Client: My target is a flagellar FlbD family protein from Sinorhizobium, possibly just one domain of it: MALTTFKTGDDYGHQQVAINPDHVVSVEPRGDWVIIRTSASSGDAYQVMESFDNVVKKINRYRRQP

The starting design is an antibody Fv, numbered sequentially along each chain: VH: EVQLQQSGAELVRAGSSVKMSCKASGYTFTDYLMNWVKQRPGQGLEWIGYIIPRNGNTKYNEKFKGKTTLTVDKSSSTAYMQLRSLTSEDSAVYFCARDGSGIVISDDIYWGQGTTLTVSS VL: DIQMTQTTSSLSASLGDRVTISCRASQDIHKAVNWYQQKPDGTVKLLIYYASSLFSGVPSRFSGSGSGTDYSLTISNLEQEDIATYFCQQYASLPYTFGGGTKLEIK

Predicted starting complex, target first:
Amino acid sequence: MALTTFKTGDDYGHQQVAINPDHVVSVEPRGDWVIIRTSASSGDAYQVMESFDNVVKKINRYRRQP
Amino acid sequence: EVQLQQSGAELVRAGSSVKMSCKASGYTFTDYLMNWVKQRPGQGLEWIGYIIPRNGNTKYNEKFKGKTTLTVDKSSSTAYMQLRSLTSEDSAVYFCARDGSGIVISDDIYWGQGTTLTVSS
Amino acid sequence: DIQMTQTTSSLSASLGDRVTISCRASQDIHKAVNWYQQKPDGTVKLLIYYASSLFSGVPSRFSGSGSGTDYSLTISNLEQEDIATYFCQQYASLPYTFGGGTKLEIK
Repeated sequence: MALTTFKTGDDYGHQQVAINPDHVVSVEPRGDWVIIRTSASSGDAYQVMESFDNVVKKINRYRRQP
Repeated sequence: EVQLQQSGAELVRAGSSVKMSCKASGYTFTDYLMNWVKQRPGQGLEWIGYIIPRNGNTKYNEKFKGKTTLTVDKSSSTAYMQLRSLTSEDSAVYFCARDGSGIVISDDIYWGQGTTLTVSS
Repeated sequence: DIQMTQTTSSLSASLGDRVTISCRASQDIHKAVNWYQQKPDGTVKLLIYYASSLFSGVPSRFSGSGSGTDYSLTISNLEQEDIATYFCQQYASLPYTFGGGTKLEIK
């Protein structure tokens, strides 16, 4: 099980978050940020300061292929 | 209940400056972004920029850089927008809007009632 | 900048009708679109966020749909209180941009 890290920015008290890409259910751009939602039991959501394309690329890079 | 109370209508002369306010209540002021939006009479909406109340950092639409200055007073939970070098093109209704994006992930967006600015020559 | 186009600037309909207001983005915005209602007195309220999610307290006769560049707001069972101008807004990237609005009148 591999974790993928994303930048969150200093403005919000977090610099990085590590996410299991297999649990990602959606990626939503929001101006300077991207919202990553996961299938964790709490329905966790993360706000990351990376481009939409980079977030998608990193998630797809680490997902298993059939 | 989230409320954004904006300052009253302004009638000002071209070439001067104006500073309008947006007082927030019903939520933690420093947890959300504050956006400003311009609406000219009978026309669409233009995003001016936002301010992060926790640290005062701003992001401006390039069209409004040099025209506008966004500030906050955390102790009074009030956001301010100053417009300088006023022309007739600045006559509009100006809204503040609390953005759900920010420190706390939220989809909620609330708008103030708007401040009408009339610039006379 | 991402341009948002609402080709219908005004629309006339009867009470009880179903209307659809369209909005097109100049590039894929990945459902990052809000819909707003501006009443005749100038007050603005969020109706729909993330293309199709109904904001709390908004009547269920409002719905949104779309993906990619094409989005729509549907109002079913029109009521007198629905007289307003409706705006789409993309939030996929800065600067945020709005459609030109669609004014709805009830005949």

How does it sit?

Consultant: Every structure and binding outcome here is a computational prediction, not a measurement. The Fv straddles the target's turn at G31 and D32 and the neighboring strands. Light-chain Y91 hydrogen bonds to target E28 and G31, while heavy-chain L33 and Y50 rest against target W33. From CDR-H3, heavy-chain I105 lies across a strand surface, and heavy-chain D107 forms salt bridges with target R30 and R37. This design is our first reference.

Client: Round one changes heavy-chain S to N at position 101 and light-chain Y to Q at position 91. What happens?

Consultant: The serine grazes target R30 and Q47, while the tyrosine lies against E28 and R30 besides making its hydrogen bonds. The variant is predicted to bind far worse, with no reliable pose. Glutamine can hydrogen bond but lacks a broad ring, which may explain the loss, though the asparagine could contribute.

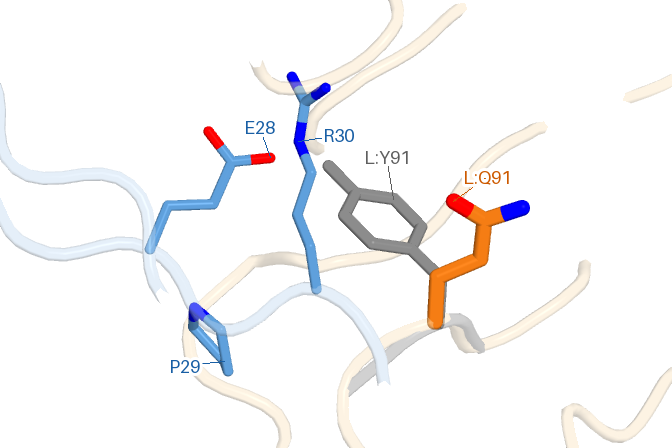
Light-chain Y to Q at position 91 beside target E28, P29 and R30, with the old side chain gray, the new one orange and the target blue. The close-ups each come from a single predicted structure, whose polar contacts are dashed; the discussion ignores those that don't recur across predictions.

Client: What about heavy-chain G to L at position 102 with light-chain Y to R at position 91?

Consultant: The glycine brushes target Y12 and Q47, and the tyrosine covers E28 and R30. Predicted binding is much worse, and no dependable placement emerges. Arginine might pair with target E28, but it would also bring positive charge beside R30. Leucine may restrict a loop that needs glycine's flexibility.

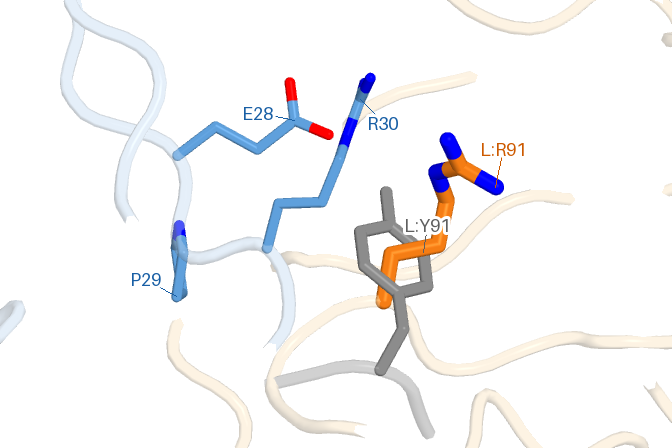
Light-chain Y to R at position 91, near target E28, P29 and R30.

Client: And two light-chain mutations, Y to T at position 50 and L to Y at position 94?

Consultant: These residues lean on target E28 and G31, respectively. The pair is predicted to bind far worse, leaving the pose uncertain. Threonine may be too short to reach, and tyrosine too bulky for the turn.

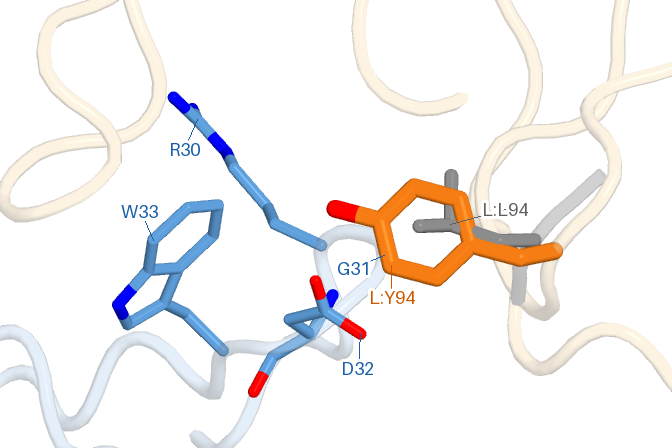
Light-chain L to Y at position 94, with target R30 through W33.

Client: Round four changes heavy-chain I to L at position 52, R to N at position 54 and I to L at position 105.

Consultant: The first two sit by target D11, the arginine only marginally. Heavy-chain I105 contacts target I35, A45, Y46 and Q47. Together they are predicted to bind much worse, without a credible pose. Leucine keeps isoleucine's greasiness but moves its branch, so shape may matter. Removing a positive charge near target D11 could also hurt.

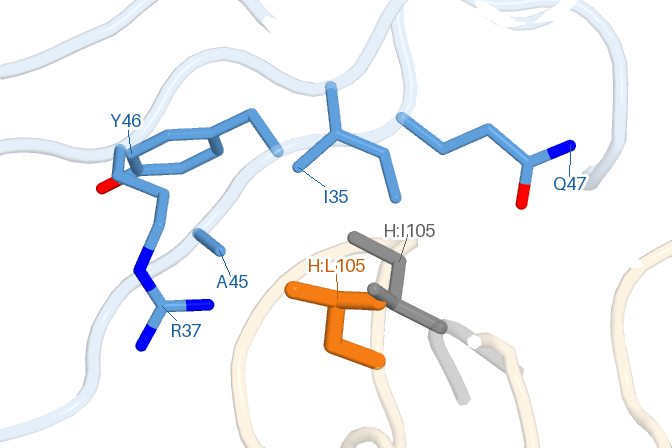
Heavy-chain I to L at position 105, among target I35, R37, A45, Y46 and Q47.

Client: How about heavy-chain I to Y at position 103 and light-chain Y to K at position 96?

Consultant: The isoleucine touches target Y12, and the tyrosine rests on G31. This design is also predicted to bind far worse and finds no clear position. Lysine replaces a flat surface with a flexible charge, perhaps a poor match for an uncharged glycine.

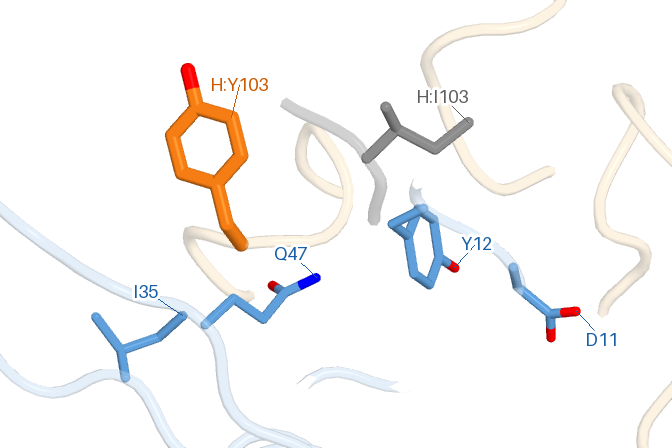
Heavy-chain I to Y at position 103, near target D11, Y12, I35 and Q47.

Client: Round six has heavy-chain Y to F at position 50 and light-chain Y to W at position 96.

Consultant: Heavy-chain Y50 hydrogen bonds to target D32 and lies against W33; light-chain Y96 meets target G31. The prediction is for much worse binding, with the pose unresolved. Phenylalanine lacks the hydroxyl for that bond, and tryptophan may crowd the turn, so keeping both positions aromatic is apparently not enough.

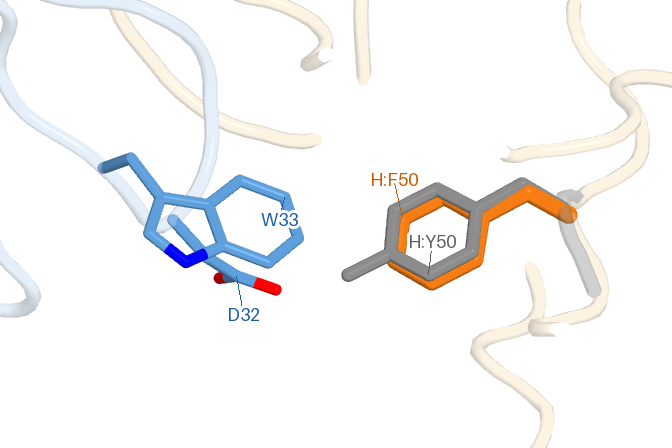
Heavy-chain Y to F at position 50, beside target D32 and W33.

Client: What of heavy-chain N to D at position 57 with light-chain S to Y at position 93?

Consultant: They only skim target D11 and G31, respectively. The variant is predicted to bind far worse, with no trustworthy pose. Such faint contacts explain little, although the new aspartate could repel target D11.

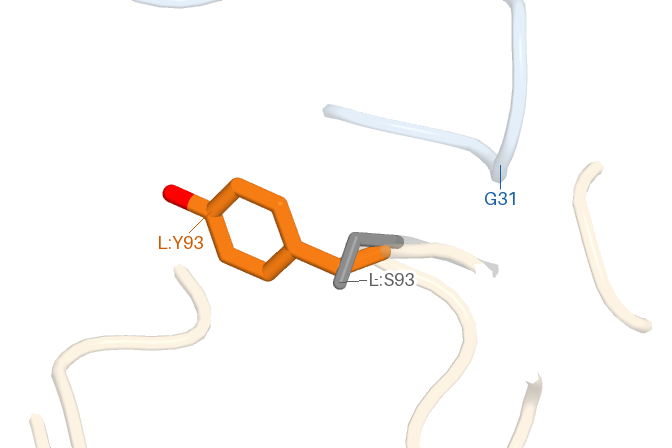
Light-chain S to Y at position 93, near target G31.

Client: Next is heavy-chain I to E at position 105 with light-chain Y to N at position 96.

Consultant: The isoleucine spans target I35 and A45 through Q47, and the tyrosine touches G31. Binding is predicted to be much worse, and placement is again uncertain. Glutamate would put a charge on a partly nonpolar patch, while asparagine offers less surface to the turn.

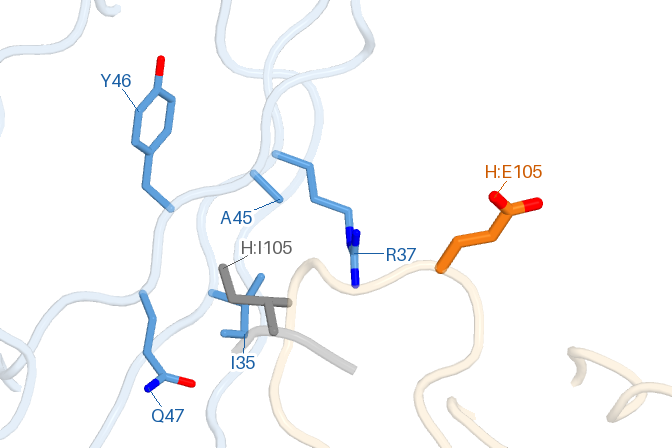
Heavy-chain I to E at position 105, facing target I35, R37, A45, Y46 and Q47.

Client: Round nine changes heavy-chain G to F at position 100, S to Y at position 101 and S to Y at position 106.

Consultant: The first two lightly touch target R30, with heavy-chain S101 also near target Q47. Heavy-chain S106 has a backbone hydrogen bond to target R30. This variant is predicted to bind better and becomes the reference, carrying all three mutations.

Heavy-chain F100 now makes a backbone hydrogen bond to target R30 and lies against R30 and I35. Heavy-chain Y101 hydrogen bonds to target D11 and contacts Y12 and W33, while heavy-chain Y106 meets target G43. Heavy-chain D99 replaces D107 in the salt bridge to target R30, and heavy-chain I103 reaches target T8 and V17. Light-chain A32 and Y96 lose their contacts with target P29 and G31. The gain probably reflects a reseated CDR-H3, with no single mutation shown to be responsible.

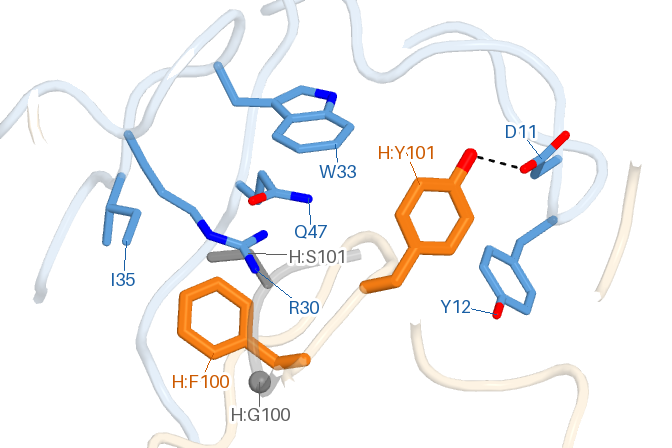
Heavy-chain G to F at position 100 and S to Y at position 101, with target D11, Y12, R30, W33, I35 and Q47.

Client: From there, what about heavy-chain F to D at position 100, G to T at position 102 and I to Y at position 103?

Consultant: The phenylalanine covers target R30 and I35. The other two make backbone hydrogen bonds to target Q47, and the isoleucine touches T8 and V17. The set is predicted to bind far worse than the new reference, with no convincing pose. Bulkier side chains at 102 and 103 may disturb the backbone pairing.

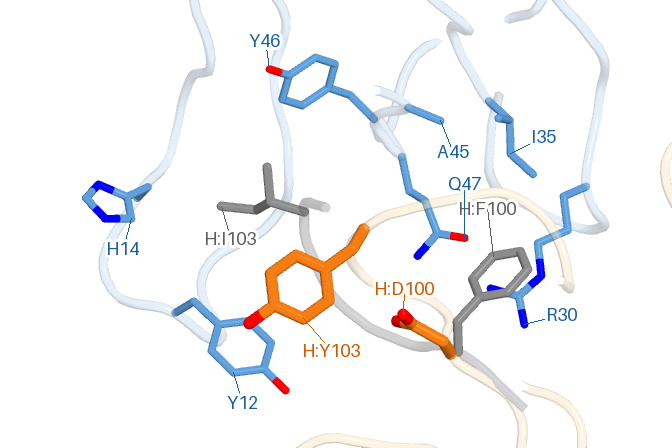
Heavy-chain F to D at position 100 and I to Y at position 103, near target Y12, R30, I35 and Q47.

Client: And heavy-chain Y to S at position 50, G to H at position 102 and I to L at position 103?

Consultant: The tyrosine now contacts just target W33, and the other two hold Q47 through the backbone. The variant is predicted to bind worse, though it keeps a pose. Heavy-chain H102 rests on target D10 and Y12, but the serine and leucine make no lasting contact. Heavy-chain I105 leaves target Q47, and light-chain Y50 loses a hydrogen bond to target S26. Light-chain A32 regains target P29, which seems too little compensation.

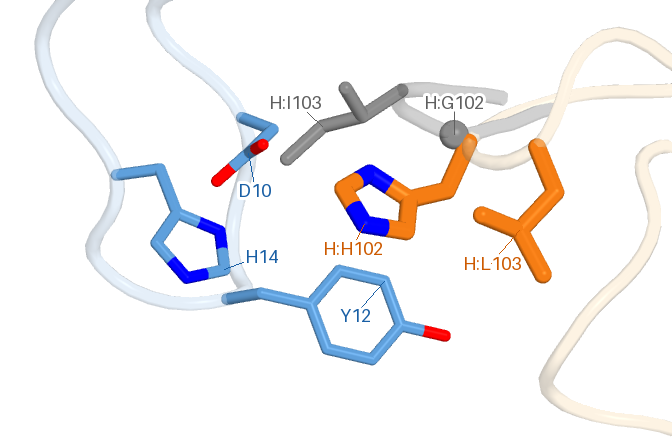
Heavy-chain G to H at position 102 and I to L at position 103, near target D10, Y12 and H14.

Client: Round twelve changes heavy-chain Y to N at position 101, I to F at position 103 and Y to K at position 106.

Consultant: In order, these contact target D11, Y12 and W33; T8, V17 and Q47; and G43. Much worse binding is predicted, with no settled pose. Losing two rings while enlarging the residue between them may undo the loop's arrangement.

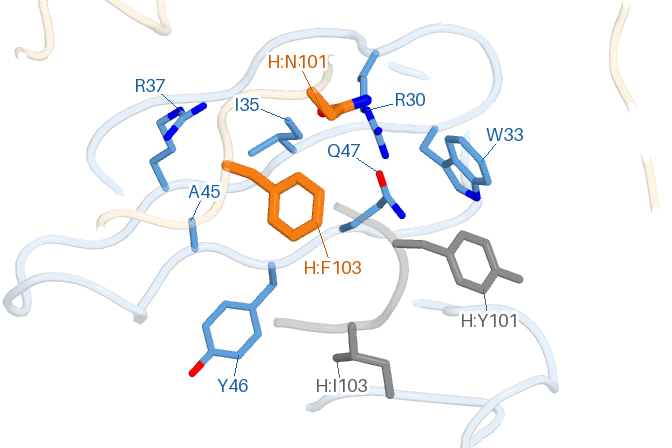
Heavy-chain Y to N at position 101 and I to F at position 103, with target R30, W33, I35 and Q47.

Client: What about heavy-chain R to Y at position 54 and F to G at position 100?

Consultant: The arginine now hydrogen bonds to target D11's backbone and lies against D11 and Y12. The phenylalanine covers target R30 and I35. The pair is predicted to bind better, and both mutations enter the reference.

The restored glycine keeps the backbone hydrogen bond to target R30, so that bond needs no ring. Heavy-chain Y54 has no persistent target contact, and heavy-chain N55 and Y101 lose their hydrogen bonds to target D11. The contacts do not explain this gain.

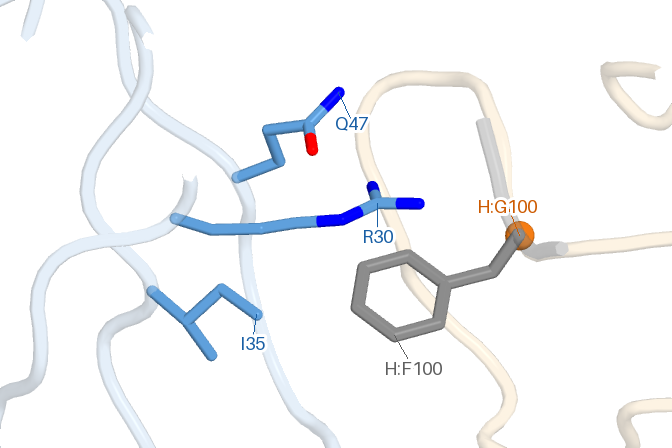
Heavy-chain F to G at position 100, beside target R30, I35 and Q47.

Client: How does heavy-chain I to S at position 105 fare with heavy-chain D to E at position 107?

Consultant: The isoleucine pairs backbones with target A45 and touches Q47; the aspartate forms a salt bridge with R37. The variant is predicted to bind far worse, without a reliable placement. Serine gives up nonpolar bulk, and glutamate's extra length may misplace the charge.

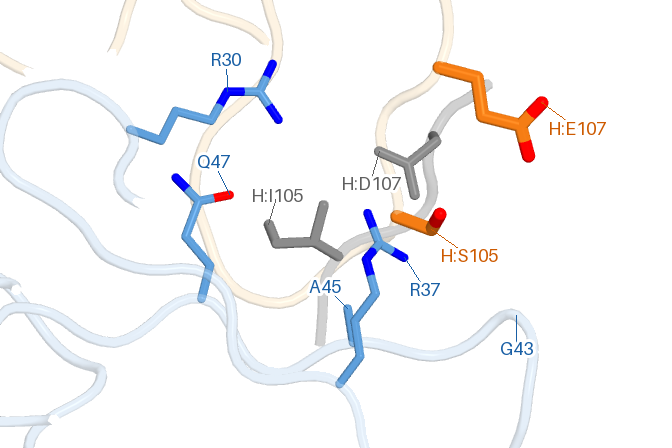
Heavy-chain I to S at position 105 and D to E at position 107, near target R30, R37, A45 and Q47.

Client: And heavy-chain Y to L at position 50, with light-chain Y to H at position 91 and S to V at position 93?

Consultant: Heavy-chain Y50 rests on target W33. Light-chain Y91 holds target E28, R30 and G31, and light-chain S93 grazes that glycine. Predicted binding is much worse, with no clear pose. Like glutamine and arginine, histidine may fail to reproduce tyrosine's combination of ring and hydroxyl, though none is tested alone.

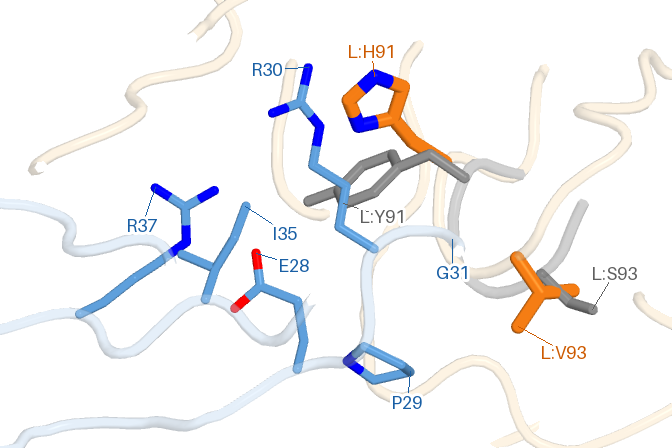
Light-chain Y to H at position 91 and S to V at position 93, near target E28 through G31.

Client: Which design is best overall?

Consultant: The one from round thirteen: VH: EVQLQQSGAELVRAGSSVKMSCKASGYTFTDYLMNWVKQRPGQGLEWIGYIIPYNGNTKYNEKFKGKTTLTVDKSSSTAYMQLRSLTSEDSAVYFCARDGYGIVIYDDIYWGQGTTLTVSS VL: DIQMTQTTSSLSASLGDRVTISCRASQDIHKAVNWYQQKPDGTVKLLIYYASSLFSGVPSRFSGSGSGTDYSLTISNLEQEDIATYFCQQYASLPYTFGGGTKLEIK

It differs from the start by heavy-chain R to Y at position 54 and S to Y at positions 101 and 106. It is predicted to bind far better than the start, with moderate confidence in the interface. None of the three tyrosines is among its main contacts, so their effect may be indirect.

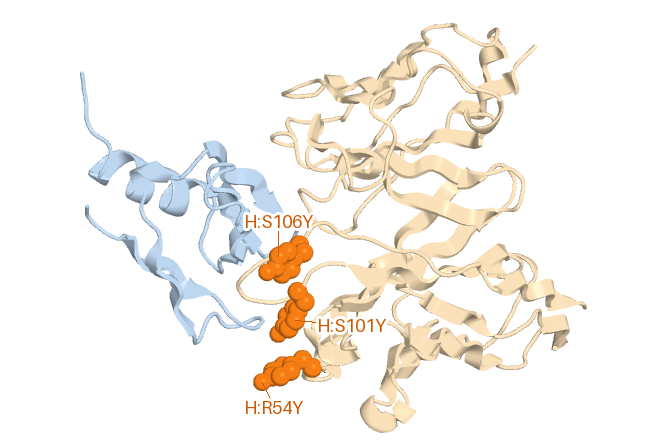
The final complex, with the target pale blue, the binder pale orange and side chains that differ from the start as orange spheres.

Client: So what does this target want from a binder?

Consultant: The predictions favor a CDR-H3 that pairs its backbone with target A45 and Q47, using heavy-chain G102, I103 and I105: a flexible glycine and two branched nonpolar side chains. They favor complementary charges, with heavy-chain D99 and D107 facing target R30 and R37, and heavy-chain K59 facing target D32. Light-chain Y50 and Y91 supply rings and hydrogen bonds around target S26 and E28, while heavy-chain L33, Y50 and I52 give target W33 a nonpolar surface. Hydrogen bonds to target D11 appear dispensable.

They argue against adding bulk at heavy-chain 102 and 103, replacing heavy-chain I105, or exchanging the tyrosines at heavy-chain 50 and light-chain 91 and 96, even conservatively. Since every round combines mutations, these preferences for individual positions remain inferences.